The starting design is an 81-residue minibinder with three helices, set against a YlxR domain-containing protein from Mycobacteriaceae. Its first helix lies along the target's proline-rich N-terminal stretch, its second meets the target near the chain's start, and its third presents acidic and aromatic side chains to an arginine-rich surface.

Target sequence: MTVDYAVIQRETPAPERPHRRTEGPVRTCVGCRKRELAVDLLRVVAVWHGNGECAVTVDHTGNLPGRGAWLHPTDRCLEAAIRRRAFGRALRVTGSPDTSAVVEDVRAQEALTDSPSPAREQAAKNMSTP

Starting binder: MEEEIREAEKMLNEAIYMVNYVLKNFKVKKYTARSLITGLKRAIKLFEKLKKASEKDFERIDNELFDVAIDTYNIVDNVYD

This is the structural model for those sequences.
């Protein structure tokens, strides 16, 4: 039995983010397709309901069983993944799984990080009165 | 299309590097090694098609290349982790 080692013998530049480092495992974002530390990405899994419907569920702890897919928690990567139908293909599910839970999670996370704190906003109003 | 081809080439080169690293530094089962090599060969063929693709076919081929690359990465990541 022969394995074609011509692919193995090609010299390629080392990636900017090696496949393993002291910072932890590396995974691929299904939106922008770049390799990132898994801790910087959102893990999602497919969950099947009793009626045969499939949903993409956010795995916040990393402990849900099954095949995972990873995504930057940004609108840009979310929209790219949805546009390309990447969740179904990456999770190896047929049809168009329901992505609403992932959409809600990503948008909630961005809303929290983009909003000024109420205390800072109130301080800004107070500073406008000499 | 030109930037998408450059990104696809970068992804392919990273996959080749990682498969070579795993095969040199880990004891992998024969089936696993064959799957990695088969995945890379398919990805290389898809990349060559992508460079010649019309606008009509470009997105389909680009997505297929990514799917093959991600499957290959999943095998690599399971061996490494």
């Amino acid at each position: 039995m022969t394995v074609d080692y011509a692919v193995i013998q090609r010299e390629t530049p080392a990636p900017e983010r090696p496949h393993r480092r002291t910072e932890g495992p590396v995974r691929t974002c299904v939106g922008c397709r770049k390799r990132e530390l898994a801790v910087d990405l959102l893990r999602v899994v497919a969950v099947w309901h009793g009626n045969g419907e499939c949903a993409v569920t956010v795995d916040h702890t990393g402990n849900l069983p099954g095949r995972g897919a990873w995504l930057h928690p940004t609108d840009r990567c979310l929209e790219a993944a949805i546009r390309r139908r990447a969740f179904g293909r990456a999770l190896r599910v047929t049809g168009s799984p329901d992505t609403s839970a992932v959409v809600e999670d990503v948008r909630a996370q961005e809303a929290l990080t983009d909003s000024p704190s109420p205390a800072r906003e109130q301080a800004a109003k107070n500073m406008s009165t000499p | 299309m030109e930037e998408e081809i450059r990104e696809a080439e970068k992804m392919l080169n990273e996959a080749i590097y990682m498969v070579n690293y795993v095969l040199k530094n880990f004891k992998v089962k024969k089936y696993t090694a064959r799957s990695l090599i088969t995945g890379l060969k398919r990805a290389i063929k898809l990349f060559e098609k992508l460079k010649k693709a019309s606008e009509k076919d470009f997105e389909r081929i680009d997505n297929e290349l990514f799917d093959v690359a991600i499957d290959t990465y999943n095998i690599v990541d399971n061996v490494y982790d």

All structures and outcomes here are computed predictions, not laboratory measurements. Each step alters the best design so far, called the parent, and is compared with it.

The first step changes phenylalanine 66 to tyrosine, on helix 3, where the ring rests against the target's Thr28, Val30 and Arg33. The variant is predicted to bind worse than the parent. Tyr66 keeps only Arg33, perhaps because the added hydroxyl fits this patch poorly.

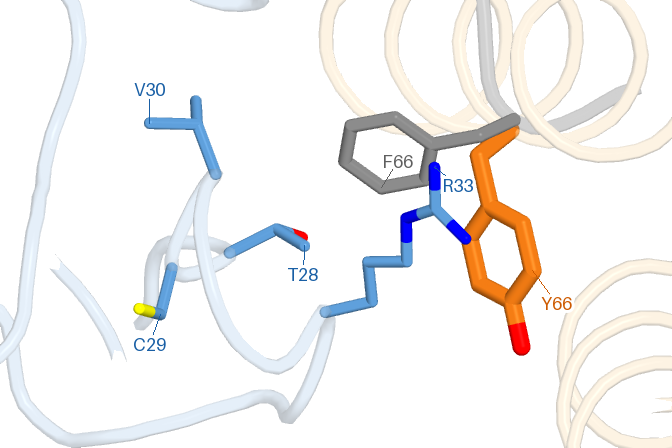
Phenylalanine 66 to tyrosine beside Thr28, Val30 and Arg33, with the old side chain gray, the new one orange and target residues blue. Dashes in these pictures mark polar contacts in a single prediction; the discussion ignores those that don't recur across predictions.

Next comes tyrosine 80 to glutamate, replacing a ring that lies against target His19 and Arg20 at the end of helix 3. The substitution loosens modelled binding. Glu80 hydrogen-bonds to His19 but loses Arg20, suggesting that the bond cannot replace the ring's broad surface.

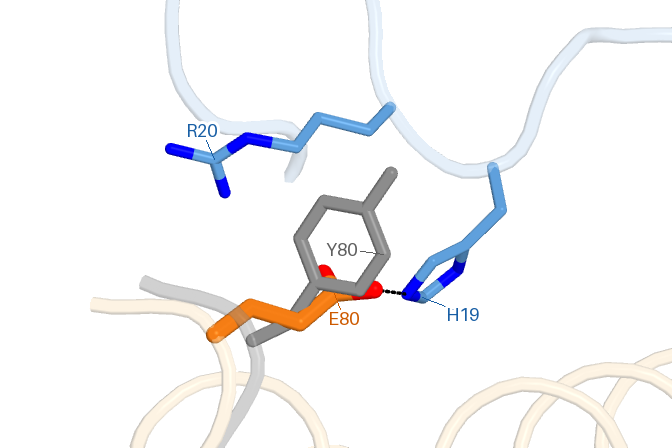
Tyrosine 80 to glutamate, with target His19 and Arg20.

Aspartate 62 to glutamate lengthens a helix 3 side chain that forms a salt bridge with target Arg33. This is expected to weaken the complex. Although the charge is conserved, the bridge disappears, and the binder's Asn63 and Phe66 lose contacts too. The acid's reach probably matters.

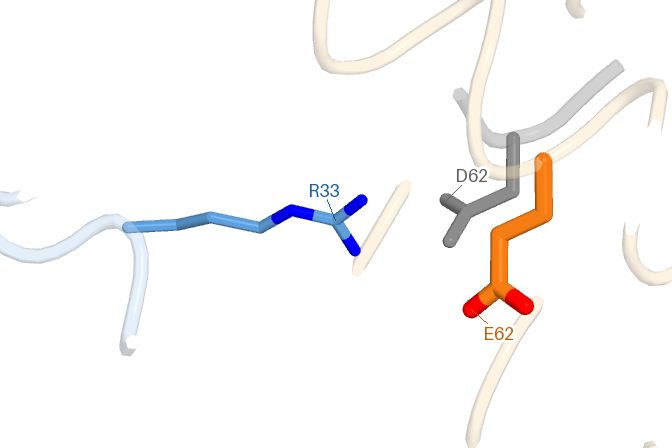
Aspartate 62 to glutamate, with target Arg33.

Phenylalanine 66 to valine revisits the ring on target Thr28, Val30 and Arg33. In the prediction, this is a far worse binder. Val66 retains only Arg33 of that patch, and its branched side chain, generally unfavorable in helices, may add to the cost.

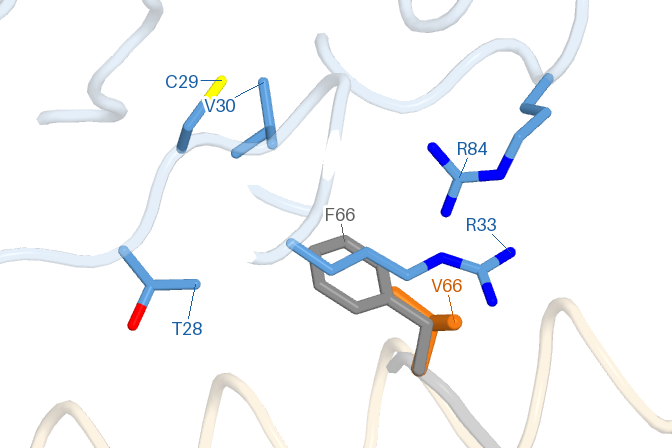
Phenylalanine 66 to valine, with target Thr28, Val30 and Arg33.

At the binder's C-terminus, aspartate 81 to tryptophan replaces a salt-bridge partner of target Arg27. Computed binding loosens. The tryptophan spreads over target Arg21, Gly24 and Pro25, but that surface apparently does not repay the lost charge pair.

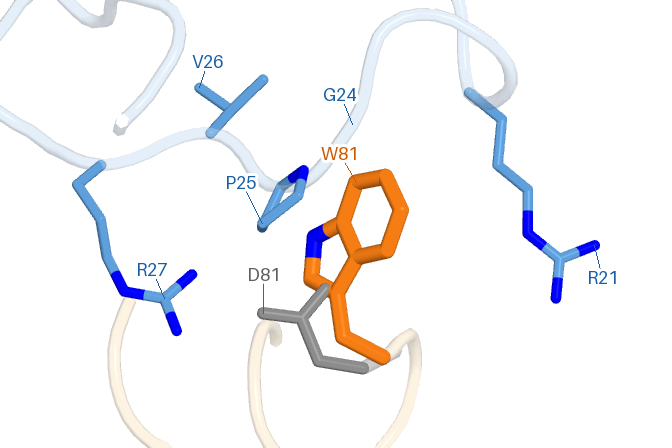
Aspartate 81 to tryptophan, with target Arg21, Gly24, Pro25 and Arg27.

The next step combines glutamate 14 to leucine, on helix 1 against target Pro15, with phenylalanine 58 to leucine, on helix 3 with no lasting target contact. The pair is expected to weaken the complex. Leu14 touches target Pro15, Pro18 and Arg35, while Leu58 stays off the interface. Removing an acid near arginine could hurt, as could disturbing the binder's fold; the two cannot be separated here.

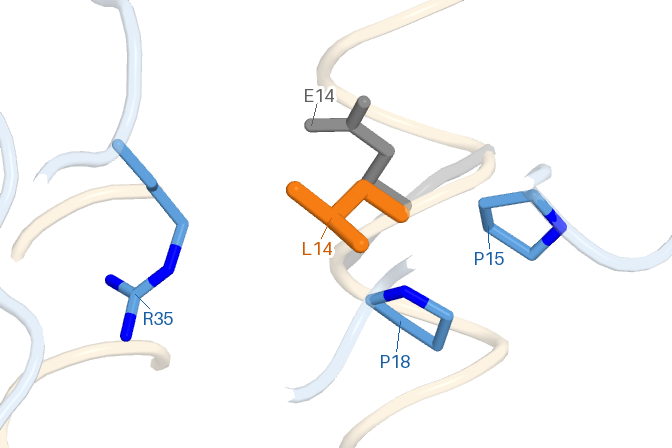
Glutamate 14 to leucine, with target Pro15, Pro18 and Arg35.

Glutamate 59 to tryptophan alters a helix 3 residue that only grazes target Arg84. The modelled variant looks like a worse binder. Trp59 is equally peripheral and other binder residues gain contacts, so the contacts do not explain the decline.

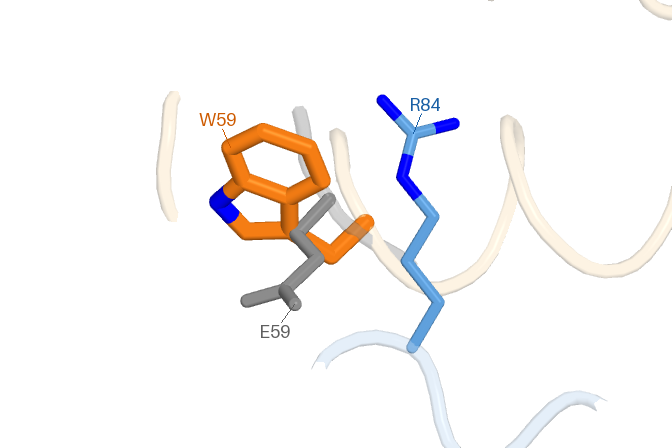
Glutamate 59 to tryptophan, with target Arg84.

On helix 2, arginine 34 to lysine changes a residue that brushes target Met1. The substitution roughly preserves predicted binding, and the parent is retained. Lys34 has no stable target partner, consistent with a marginal position tolerating a similar charge.

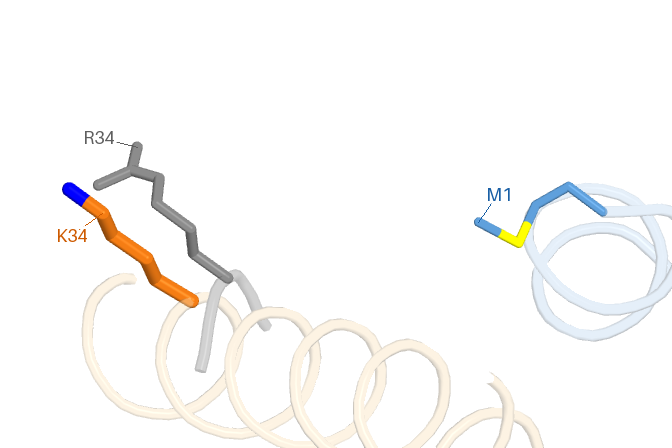
Arginine 34 to lysine, with target Met1.

Isoleucine 16 to tyrosine comes together with tyrosine 80 to aspartate. The helix 1 isoleucine touches target Arg10 and Thr12, and the original tyrosine touches target His19 and Arg20. A weaker complex is predicted. The binder shifts, with Tyr16 meeting target Tyr5 and Asp80 pairing with target Arg21. Both positions lose their old partners, and either could be responsible.

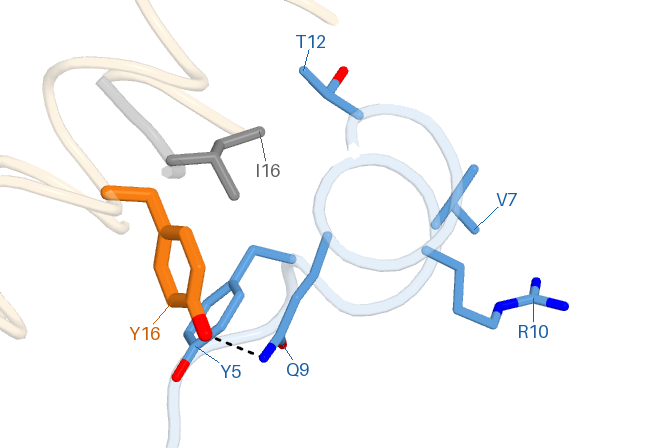
Isoleucine 16 to tyrosine, with target Tyr5, Arg10 and Thr12.

Aspartate 62 to serine puts a small, neutral residue in place of the acid paired with target Arg33. This variant is computed to bind worse. The bridge goes, the binder moves, and its Phe66 leaves target Thr28 and Val30. Taken with the glutamate result, this suggests that both charge and length count.

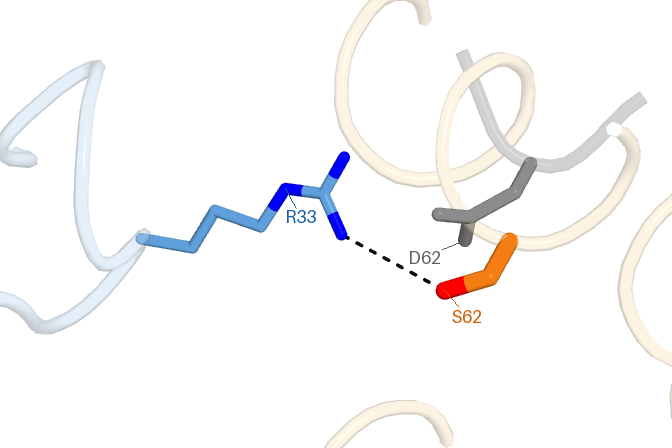
Aspartate 62 to serine, with target Arg33.

Aspartate 62 to serine now accompanies tyrosine 73 to phenylalanine, changing helix 3 partners of target Arg33 and Arg35, respectively. Together they loosen predicted binding. Phe73 stays against Arg35, while the Arg33 bridge is lost. Since serine alone also fares worse, it may account for the result.

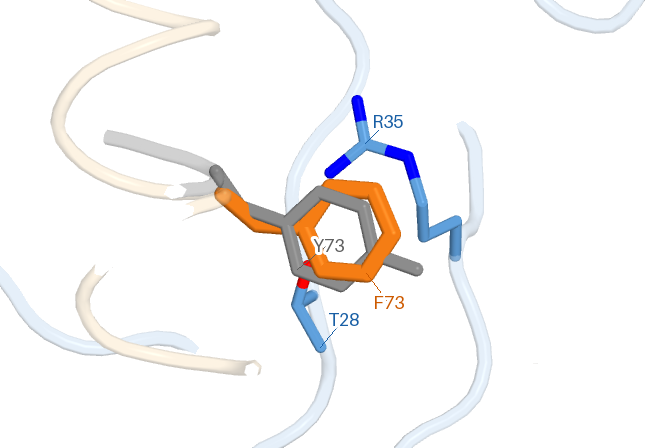
Tyrosine 73 to phenylalanine in the double substitution, with target Thr28 and Arg35.

Tyrosine 17 to leucine replaces a helix 1 ring lying on target Ala14 and Pro15. This is expected to leave the complex about as stable, and the parent stays. Leu17 only skims target Pro18, but the binder repositions and its Asp77 and Tyr80 reach target Arg21, which may compensate.

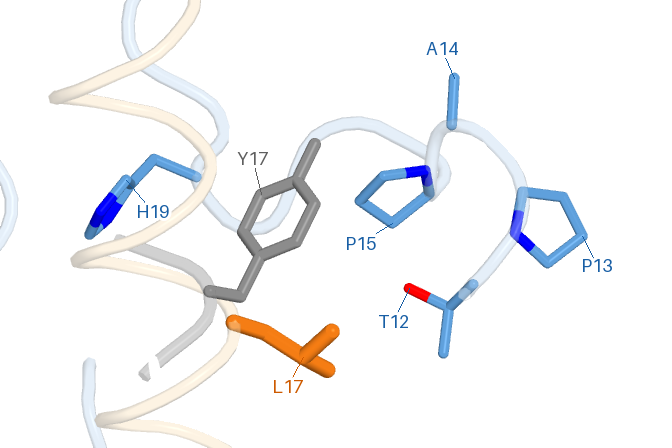
Tyrosine 17 to leucine, with target Ala14 and Pro15.

Tyrosine 73 to phenylalanine is then made alone, removing the hydroxyl from the ring against target Arg35. The variant is predicted to be a better binder and becomes the parent. The ring contact persists, and the binder's Glu14 gains a salt bridge to Arg35. Losing the hydroxyl may let those charges approach, a benefit apparently masked earlier by Ser62.

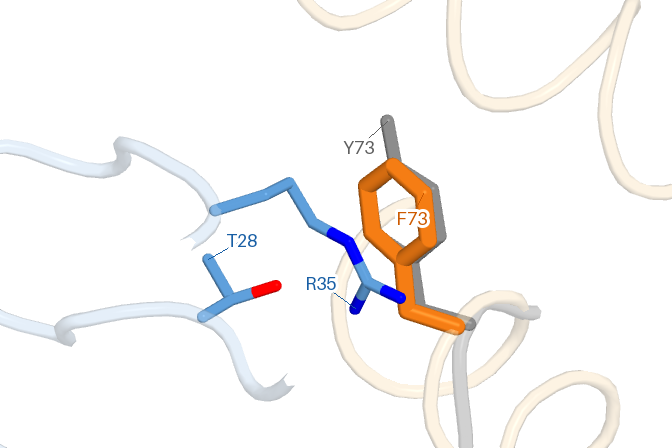
Tyrosine 73 to phenylalanine, with target Thr28 and Arg35.

Aspartate 71 to proline changes the helix 3 acid that bridges target Arg67 and Arg92. Built into the new parent, it greatly loosens modelled binding. Pro71 merely grazes Arg92 and the bridges vanish. Proline also lacks a backbone amide hydrogen, so it probably destabilizes the helix.

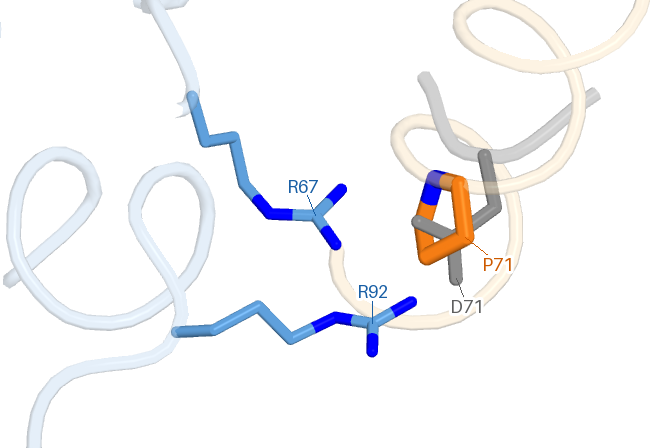
Aspartate 71 to proline, with target Arg67 and Arg92.

Glutamate 59 to glutamine neutralizes a residue that, in this parent, lightly touches target Arg83. It is expected to weaken the complex. Gln59 brushes target Arg84, and the binder's Phe66 loses target Thr28. Both replacements tried here remove a negative charge, so longer-range attraction to the arginines may matter.

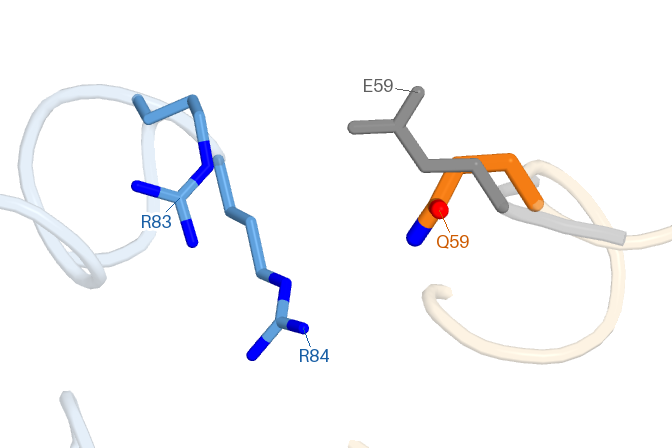
Glutamate 59 to glutamine, with target Arg83 and Arg84.

Methionine 1 to proline is paired with phenylalanine 66 to glycine. The N-terminal methionine has no regular target partner, while the ring covers target Thr28, Val30 and Arg33. The computed variant looks like a better binder, and both substitutions carry forward. Pro1 stays off the interface and Gly66 hardly reaches Arg33. However, the binder's Met11 now meets that arginine, Asp62 adds a backbone hydrogen bond with it, and Ile70 reaches target Val30, although binder Ile37 and Asn63 lose contacts. Removing the side chain entirely may permit a closer fit that valine does not, but neither substitution is tested alone.

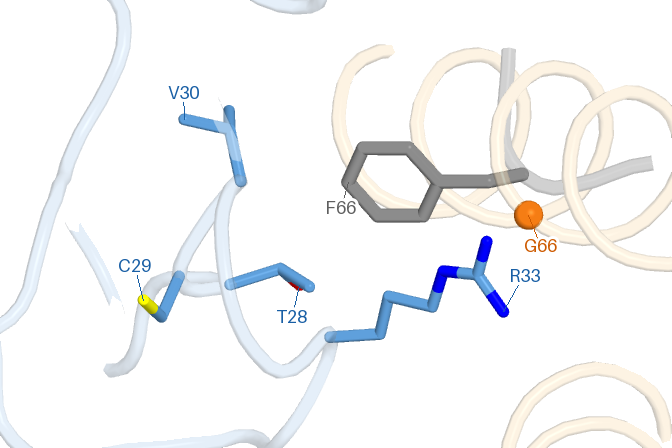
Phenylalanine 66 to glycine, with target Thr28, Val30 and Arg33.

Methionine 18 to glutamate changes a helix 1 residue that touches target His19 in the starting design but has no persistent partner in this parent. The substitution tightens predicted binding and is kept. Glu18 forms salt bridges with target Arg21 and Arg35, and the binder's Asp77 also pairs with Arg21. The likely gain comes from placing an acid where an idle hydrophobic side chain faced positive charge.

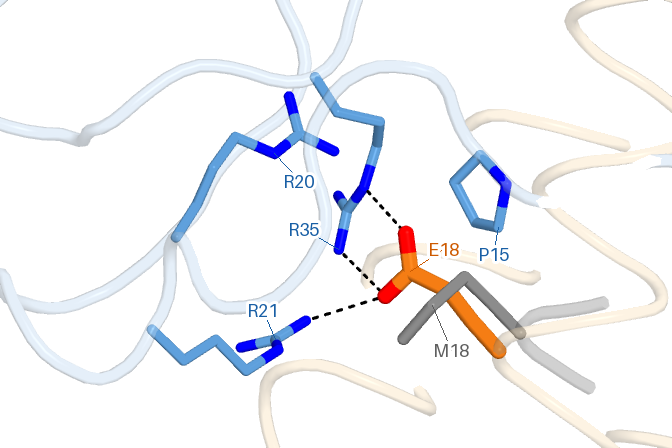
Methionine 18 to glutamate, with target Arg21 and Arg35.

That variant is the best overall, carrying Pro1, Glu18, Gly66 and Phe73. It is predicted to bind far better than the starting design, and its interface is modelled with confidence.

Final binder: PEEEIREAEKMLNEAIYEVNYVLKNFKVKKYTARSLITGLKRAIKLFEKLKKASEKDFERIDNELGDVAIDTFNIVDNVYD

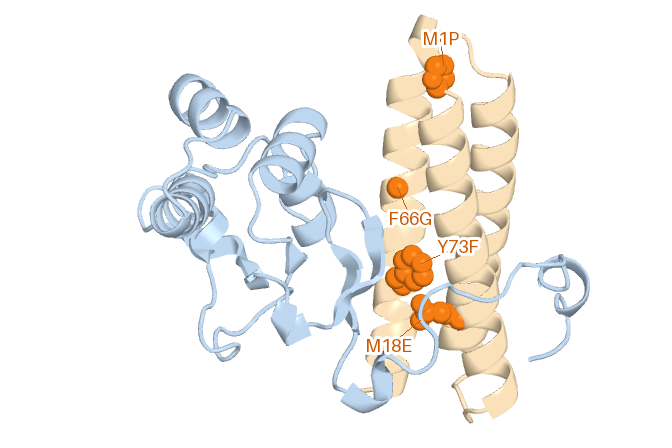
The final complex, with the target pale blue, the binder pale orange and side chains that differ from the start as orange spheres.

Against this target, the predictions chiefly favor acids placed to meet its arginines: binder Glu18 and Asp77 with Arg21 and Arg35, Asp62 with Arg33, Asp67 with Arg89, Asp71 with Arg67 and Arg92, and Asp81 with Arg27. Asp67 and Asp77 are never varied, so their roles are inferred from contacts alone. Position 62 prefers the short aspartate, and even the peripheral Glu59 seems worth keeping.

Between these charges, the predictions favor phenylalanine at binder position 73 and tyrosine at 80, with Met11, Ile16 and Ile70 supplying further nonpolar contact. Leucine at 17 and lysine at 34 are tolerated. Position 66 does best as glycine, at least alongside Pro1, and poorly as tyrosine or valine. The predictions argue against trading paired acids for neutral or bulky residues, replacing the ring at 80 with an acid simply because arginines are near, and putting proline within helix 3.